# Side-chain replacements in a nanobody against a 4'-phosphopantetheinyl transferase superfamily protein

The target, from Eubacteriales: MISQEIEHLIELNMESLKNYIDLNYALVDMGKIHEKLQISDSQYLSLLSEREVEYLEEFKIYKKKLQWLCGRYAVKKALFKYKIFKKSIVDLNSVDVLKGADSAPYIHQYPNINVSITHSFPYCIGVVSENNIGVDVEKIFKVENSLINFFFSDREKSILSKGTTLHERNVQAIKYWTRKEAISKFLRLGMNMDFKKLDTVDDELQIGDYKIKLFSFVYKDCCLSLALPCSESFK

The starting nanobody, numbered sequentially along its chain: QVQLVESGGGLVQPRGSLRLSCAASGFTADVLLLSWYRQAPGKEREMVSTIRTESGGTNYSDSVKGRFTISRDNAKNTVYLHMNSLKPEDTAVYYCNALSDEESPWGQGTQVTVSS

Computed backbone of the complex, before any changes:
């Protein structure tokens, strides 16, 4: 279950991003969906299209099924709030949120709308926009030195090695991790990045032809990061 | 809970190739990474290659970059390590690991030996 305080803070921060760029989002509590599925199993499964159910049935593990369902639900909620979808007459199961060849999510019926999905139990977030976007949320946990040495830039490692508490180090490491994952999702198309060479200390960076702005929010038990375009046109 | 079983190790000639497999089973927490590690005799265990479960993004240690390829088959719930251009210094027990916020299980390992 997501705490009411953290849920409210996430929603405040995500709403503020609508002032920066045209996007919409939905936060889904996977813990609440899980509990409702234990009581009544058909209500949420009816939200899925036939093609989405085919994917669901291929998963062998319940937690992966829950992630698939909640991710599709989050995108559909975000989409139906996004500027062209205000009507209740469109069934959610008529929209296909699928995976492409690059494993990135897409909406079959609306190919010009970009999608990013992230989950870290109980958090599930879907974001939609006509702009490029990436989102990542991760629960805060102990980050081992092997992961830091393997994935983080020299500048990131230098900051992590300062005399801070173990908890503060883990928070900062997870924050950098979510920034790298958000960038990876923003770029989408088969871009294999060497995370060790990707420096995410600054909030603005250039990768190829893309100028990217990073937004990061730290909550009591998780970090949330977004990668969005850097452009004067959105001001 | 994830249980991991490695296979595909063996004895191979220098410049040879092997494919390691890691079959995952059981209940899974939110797994962030699936990784291959190796431990050579008298050395510490080192990370070799990783794949991010959500995005499919891959990373490699400098010692194997360009020679090893990690891949994943979601339908079989299996992770592979394709090892090409093998060298005697690649001789090690290879382990697969699943990183999550709840548990990070290891497989039992599979021996790779590159003959001189």

All structures and binding effects described here came from computation rather than measurement.

## Aspartate in place of Gly57

The affinity of the variant with aspartate in place of Gly57, set against the starting design, was predicted to come out ahead. In CDR2, the glycine had made no steady contact with the target. Aspartate packed against Asn192 in a target loop and hydrogen-bonded to the backbone of neighboring Met193, while the backbone of binder Thr58 gained a hydrogen bond to Asn192.

A short polar side chain suits exposed loop backbone, and anchoring CDR2 there probably explained the gain. This variant became the reference, the best design so far and the basis for further replacements.

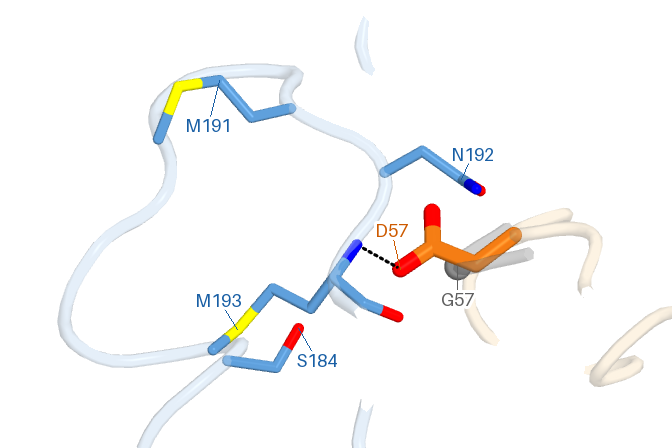
Aspartate (orange) in place of Gly57 (gray), with target residues, including Asn192 and Met193, in blue. Throughout, dashed lines are the polar contacts of just the one model drawn; the description keeps to bonds found in a majority of the models.

## Isoleucine in place of Leu99

Computationally, the binder carrying isoleucine in place of Leu99 bound comparably to the reference. Both side chains at this CDR3 position packed against target Phe141 and Leu147, a hydrophobic patch that apparently accepted either isomer. Elsewhere, binder Met47 reached target Ser146, and binder Glu54 came near the like-charged target Glu181. Leucine was kept.

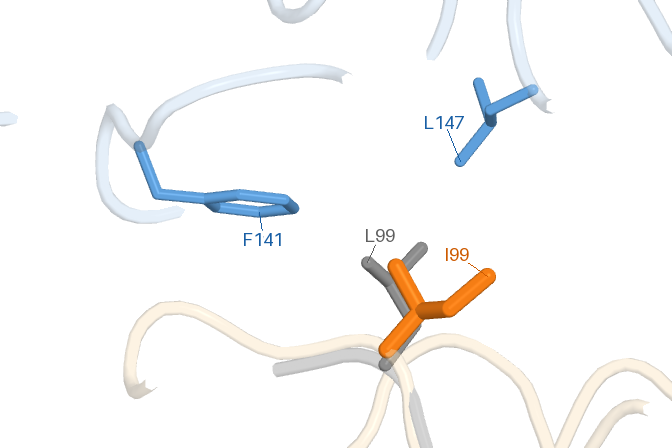
Isoleucine in place of Leu99, beside target Phe141 and Leu147.

## Glycine in place of Arg52 and glutamine in place of Asn59

Glycine in place of Arg52, together with glutamine in place of Asn59, seemed to diminish predicted affinity greatly. No reliable bound structure emerged, so only the old contacts of these CDR2 residues could be read. Arg52 had lain against target Trp177 and Phe195 and formed a salt bridge with Glu181. Asn59 had touched target Phe150 and Phe151 and hydrogen-bonded to the Met193 backbone.

Glycine can supply neither arginine's packing nor its charge, which made it a plausible culprit, but the pair could not be separated. Both were discarded.

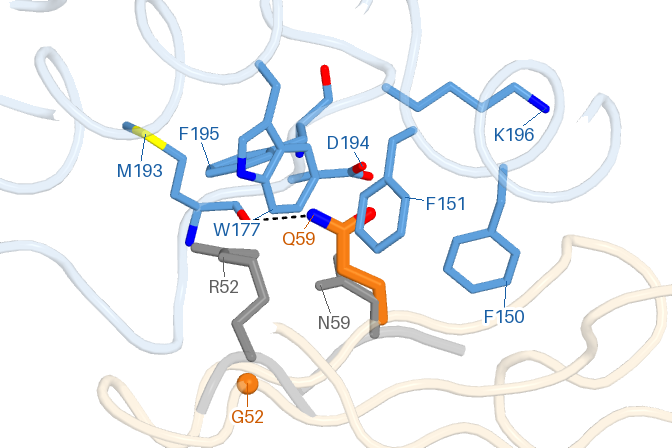
Glycine in place of Arg52 and glutamine in place of Asn59, near target Phe150, Phe151, Trp177 and Phe195.

## Lysine in place of Leu32

With lysine in place of Leu32, the variant's modelled affinity probably rose above that of the reference. The CDR1 leucine had packed against target Glu138, Phe141 and Trp177, putting a nonpolar group beside a carboxylate. Lysine traded that packing for a salt bridge with Glu138.

In CDR3, Asp101 gained a salt bridge with target Lys63 but left Phe141, and Leu99 left target Leu147. Pairing the charges apparently outweighed the lost packing, and this variant became the reference.

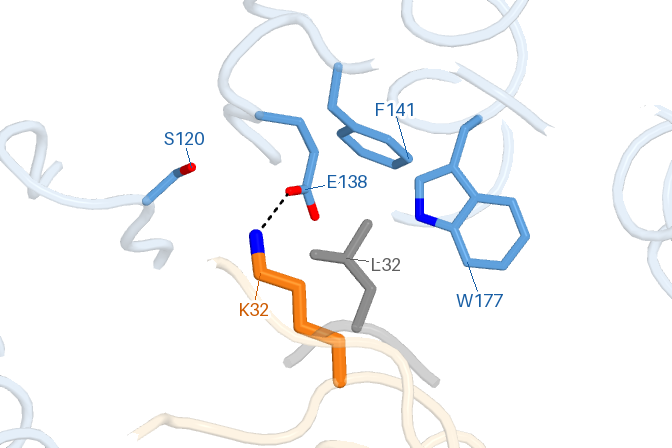
Lysine in place of Leu32, among target Glu138, Phe141 and Trp177.

## Serine in place of Thr50 and isoleucine in place of Thr58

With serine in place of Thr50 and isoleucine in place of Thr58, both in CDR2, predicted affinity improved over the reference. Thr50 had touched target Phe150 and Phe151, whereas serine touched only Phe150. Binder framework residue Met47 now extended its packing to target Leu147 and Phe151. Position 58 kept its backbone hydrogen bond to target Asn192.

Removing threonine's methyl group may have let the target helix settle against Met47, although neither replacement could be credited alone. Both passed into the new reference.

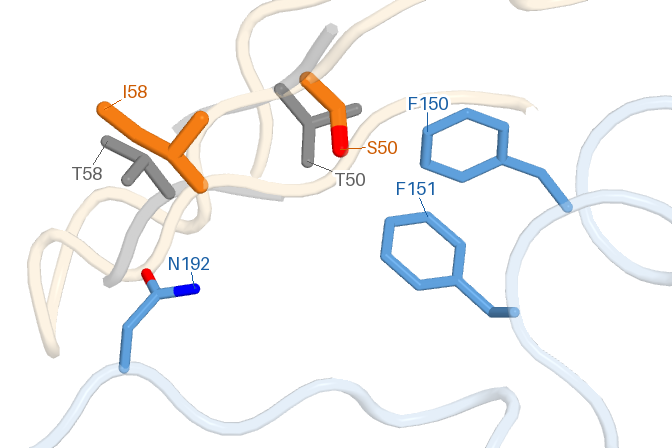
Serine in place of Thr50 and isoleucine in place of Thr58, with target Phe150, Phe151 and Asn192.

## Threonine in place of Ser50 and glycine in place of Asp57

Set against the reference, the variant with threonine in place of Ser50 and glycine in place of Asp57 came out behind in computed affinity. Threonine regained target Phe151, but glycine only grazed target Gly190 and Met191. Aspartate's contacts with Asn192 and Met193 disappeared, as did the backbone hydrogen bond from binder Ile58.

Losing the loop anchor fitted the earlier benefit of aspartate, though threonine may have contributed. Neither reversion was kept.

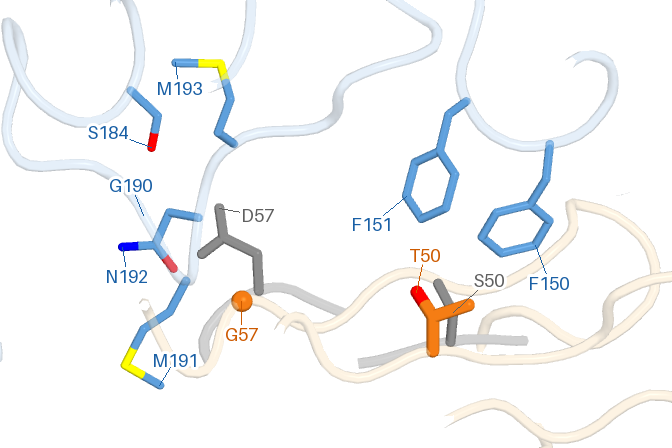
Threonine in place of Ser50 and glycine in place of Asp57, with target Phe150, Phe151, Asn192 and Met193.

## Tyrosine in place of Phe27 and arginine in place of Ser50

Computationally, the binder carrying tyrosine in place of Phe27 and arginine in place of Ser50 bound far less favorably than the reference. Its placement on the target was too uncertain to interpret. Phe27, in CDR1, had merely brushed target Ile61, while Ser50 had sat against target Phe150.

Forcing a long, charged side chain against that aromatic surface seemed the likelier problem, although tyrosine was not tested separately. The reference was unchanged.

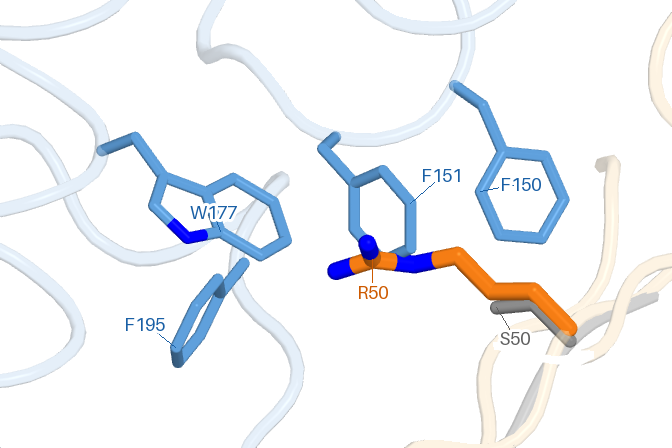
Arginine in place of Ser50, overlaid on the reference's pose near target Phe150 and Phe151.

## Glutamine in place of Ser104

Glutamine in place of Ser104 seemed to leave predicted affinity intact. The CDR3 serine had no lasting target contact, while the longer glutamine hydrogen-bonded to the backbone of target Lys142.

Binder Asp101 exchanged its salt bridge with target Lys63 for hydrogen bonds to Ser120 and the Phe121 backbone, and approached the like-charged Glu138. Binder Asn59 lost its bond to target Met193. These gains and losses may have cancelled, and serine stayed.

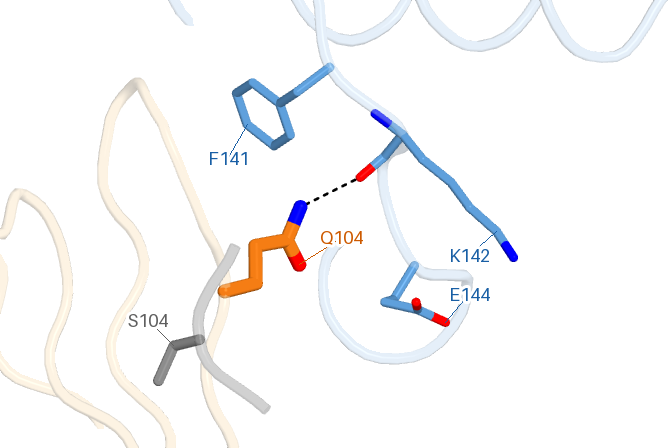
Glutamine in place of Ser104 near target Lys142, with the reference overlaid on the variant's pose.

## Isoleucine in place of Leu99, in the updated reference

With isoleucine in place of Leu99 in this newer background, the variant's computed affinity probably stayed level with the reference. Leucine had packed against target Phe141, but isoleucine made only glancing contact with Leu147. Binder Asp101 again moved from target Lys63 toward Ser120 and the Phe121 backbone.

The exact fit at position 99 thus appeared to matter little, at least between these isomers. Leucine remained.

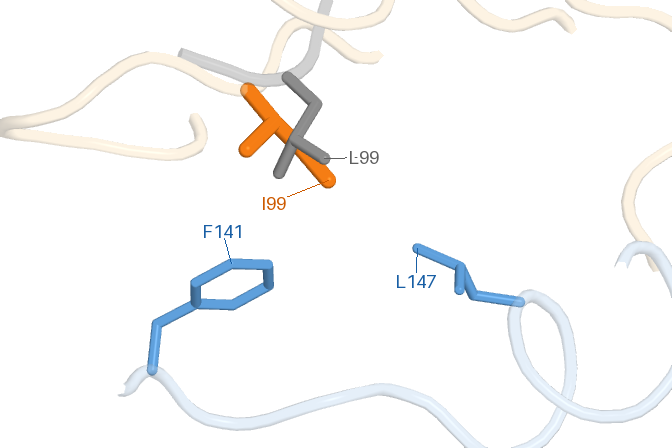
Isoleucine in place of Leu99, with target Phe141 and Leu147.

## Valine in place of Ala29 and glutamate in place of Asp57

For valine in place of Ala29 with glutamate in place of Asp57, predicted affinity diminished versus the reference. In CDR1, alanine had skimmed target Ile61 and Lys63, and valine skimmed only Lys63. Glutamate kept the hydrogen bond to the target Met193 backbone and spread its packing across Met191, Asn192 and Met193.

However, binder Ile58 and Asn59 lost their hydrogen bonds to that loop. The extra methylene may have pushed these neighbors out of position, though valine could have shared the blame. Both replacements were dropped.

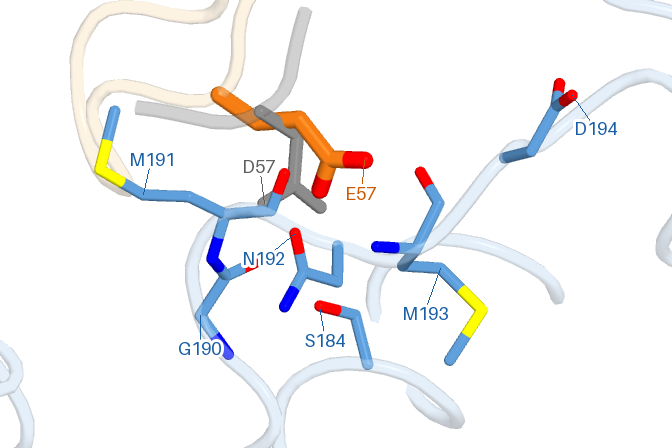
Glutamate in place of Asp57, alongside target Met191, Asn192 and Met193.

## Glutamate in place of Arg52

The modelled affinity of the variant with glutamate in place of Arg52 came out far behind the reference. A salt bridge with target Glu181 became an encounter between negative charges, and packing against target Trp177 and Phe195 vanished. Binder Asp57 also lost its packing on target Asn192.

New CDR1 contacts with target Lys63 and Lys64 did not compensate. Repulsion and lost packing probably both counted, and arginine was retained.

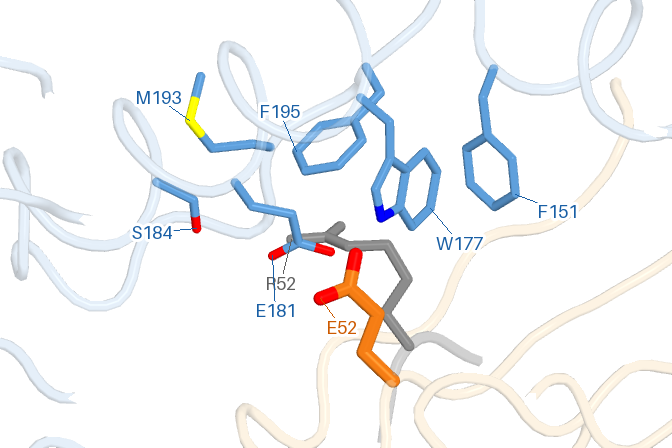
Glutamate in place of Arg52, near target Trp177, Glu181 and Phe195.

## Tyrosine in place of Ser50

Computationally, the binder carrying tyrosine in place of Ser50 bound much less favorably than the reference. Tyrosine reached target Phe151 as well as Phe150, but binder Asn59 lost its hold on Phe150 and the Met193 backbone.

An aromatic ring might look well matched to phenylalanines, yet this one probably took up more room than the interface allowed. Crowding would also fit the arginine result at this position. Serine stayed.

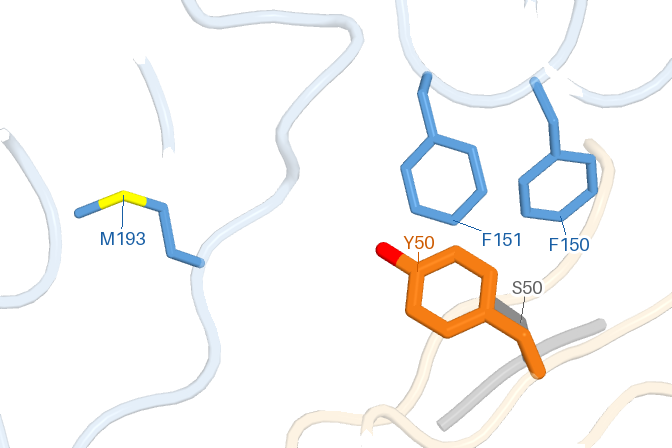
Tyrosine in place of Ser50, with target Phe150, Phe151 and Met193.

## Tyrosine in place of Leu33

Tyrosine in place of Leu33 seemed to diminish predicted affinity. Like the CDR1 leucine, it packed against target Phe151, and it added contact with Trp177 and a hydrogen bond to Glu181. Binder Asp101 lost its salt bridge with target Lys63 and neared Glu138, but that had also happened without penalty in the Gln104 variant.

The contacts therefore did not explain the decline well. Tyrosine may have intruded on the site used by binder Arg52. Leucine was kept.

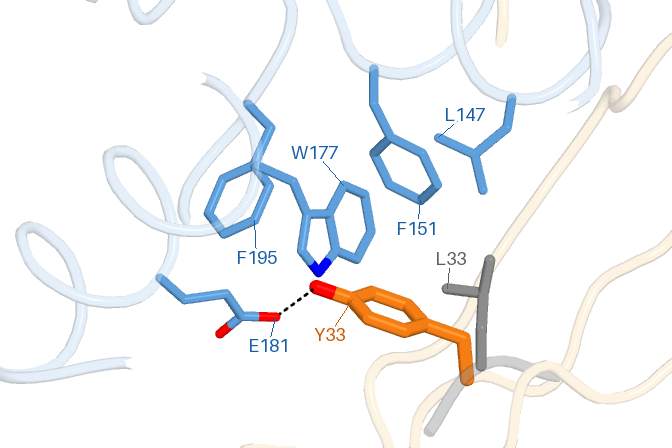
Tyrosine in place of Leu33, among target Phe151, Trp177 and Glu181.

## Leucine in place of Ile58

With leucine in place of Ile58, the variant's predicted affinity probably stayed level with the reference. Both residues hydrogen-bonded to target Asn192 through their backbone, which likely explained why side-chain branching made so little difference. Isoleucine remained.

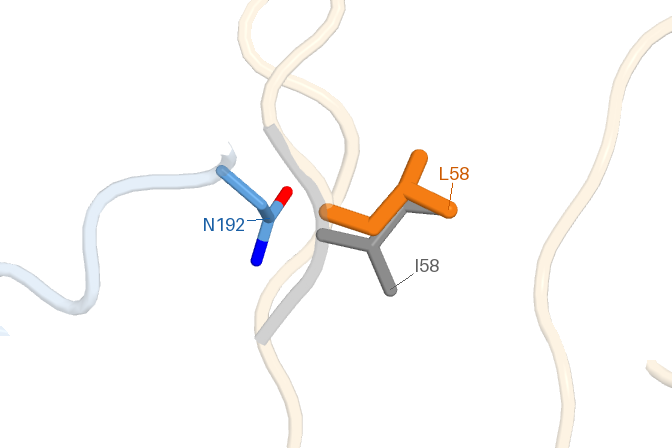
Leucine in place of Ile58, beside target Asn192.

## Glycine in place of Asn59

With glycine in place of Asn59, computed affinity was retained from the reference. Asparagine had packed against target Phe150 and hydrogen-bonded to the Met193 backbone, while glycine scarcely reached Phe150.

Those contacts were apparently dispensable. This pointed further toward Arg52 in the earlier paired replacement, and suggested that Asn59's lost bonds could not alone explain the Glu57 or Tyr50 results. The reference kept asparagine.

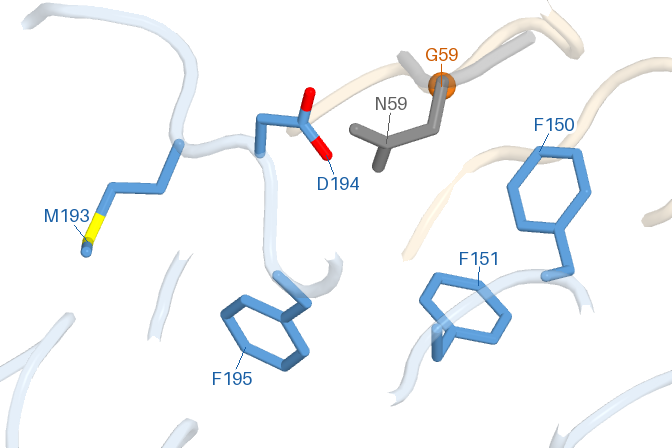
Glycine in place of Asn59, near target Phe150 and Met193.

## Glutamine in place of Asp30 and methionine in place of Leu33

Set against the reference, the variant with glutamine in place of Asp30 and methionine in place of Leu33 came out behind in predicted affinity. In CDR1, Asp30 had formed a salt bridge with target Lys64 and packed against Gln67. Neutral glutamine only brushed target Lys63, Gln67 and His119, and binder Asp101 also parted from Lys63.

Methionine preserved the packing on target Phe151, so losing an acid beside the lysines was the likelier cause, though it was not isolated. Neither replacement was adopted.

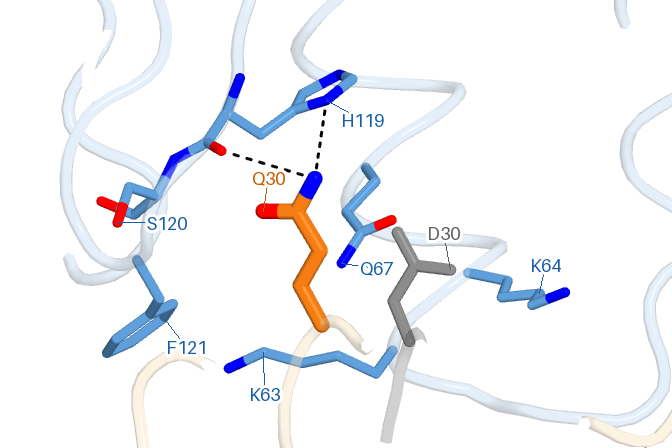
Glutamine in place of Asp30, near target Lys63, Lys64, Gln67 and His119.

## Tyrosine in place of Arg52

Computationally, the binder carrying tyrosine in place of Arg52 bound far less favorably than the reference. Tyrosine packed against target Glu138, Trp177 and Glu181 and hydrogen-bonded to Asp136 and Glu138, but it lacked arginine's salt bridge and its contact with Phe195.

Binder Asp57 shifted from target Asn192 toward Ser184 and the like-charged Glu181, and binder Ile58 and Asn59 lost their hydrogen bonds to the loop. Neutral hydrogen bonds apparently could not replace a positive charge in this acidic site. Arginine stayed.

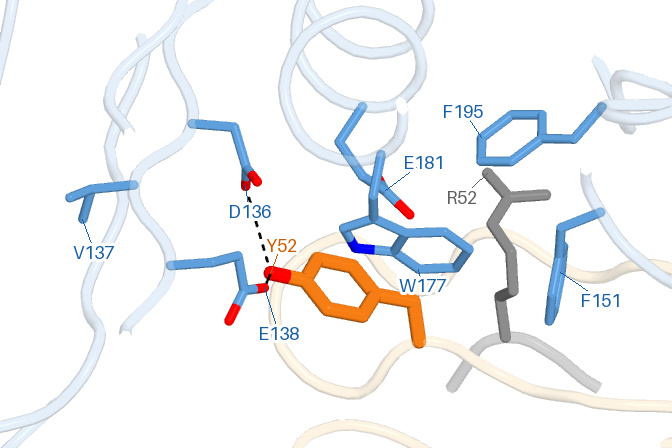
Tyrosine in place of Arg52, among target Asp136, Glu138, Trp177 and Glu181.

## The final design and what the target asked of it

The best design carried lysine in place of Leu32, serine in place of Thr50, aspartate in place of Gly57 and isoleucine in place of Thr58. Its interface was modelled with confidence, and it was predicted to bind far better than the starting nanobody.

Its sequence: QVQLVESGGGLVQPRGSLRLSCAASGFTADVKLLSWYRQAPGKEREMVSSIRTESGDINYSDSVKGRFTISRDNAKNTVYLHMNSLKPEDTAVYYCNALSDEESPWGQGTQVTVSS

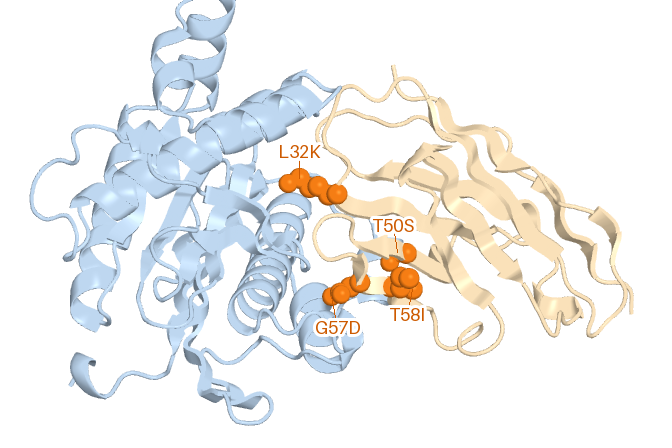
The final complex, with the target pale blue, the binder pale orange and the replaced side chains as orange spheres.

The predictions favored positive side chains facing the target's acids: Lys32 at Glu138 and, above all, Arg52 at Glu181, where it also lay against Trp177 and Phe195. Every variant lacking that arginine fell far behind. Binder Asp30 and Glu54 paired with target Lys64 and Lys185, although their individual worth was not isolated.

Along the target loop at Asn192 and Met193, the predictions favored a short hydrogen-bond acceptor, aspartate, at binder position 57. Against target Phe150 and Phe151, they favored a small residue at position 50, flanked by the hydrophobic Leu33 and Met47. Binder positions 58, 59, 99 and 104 tolerated the single replacements tried.

The changes to avoid, on these predictions, were loss of the positive charge at 52 and bulky side chains at 50 or 33, even when they added contacts. Less certainly, the same went for lengthening Asp57 or neutralizing Asp30.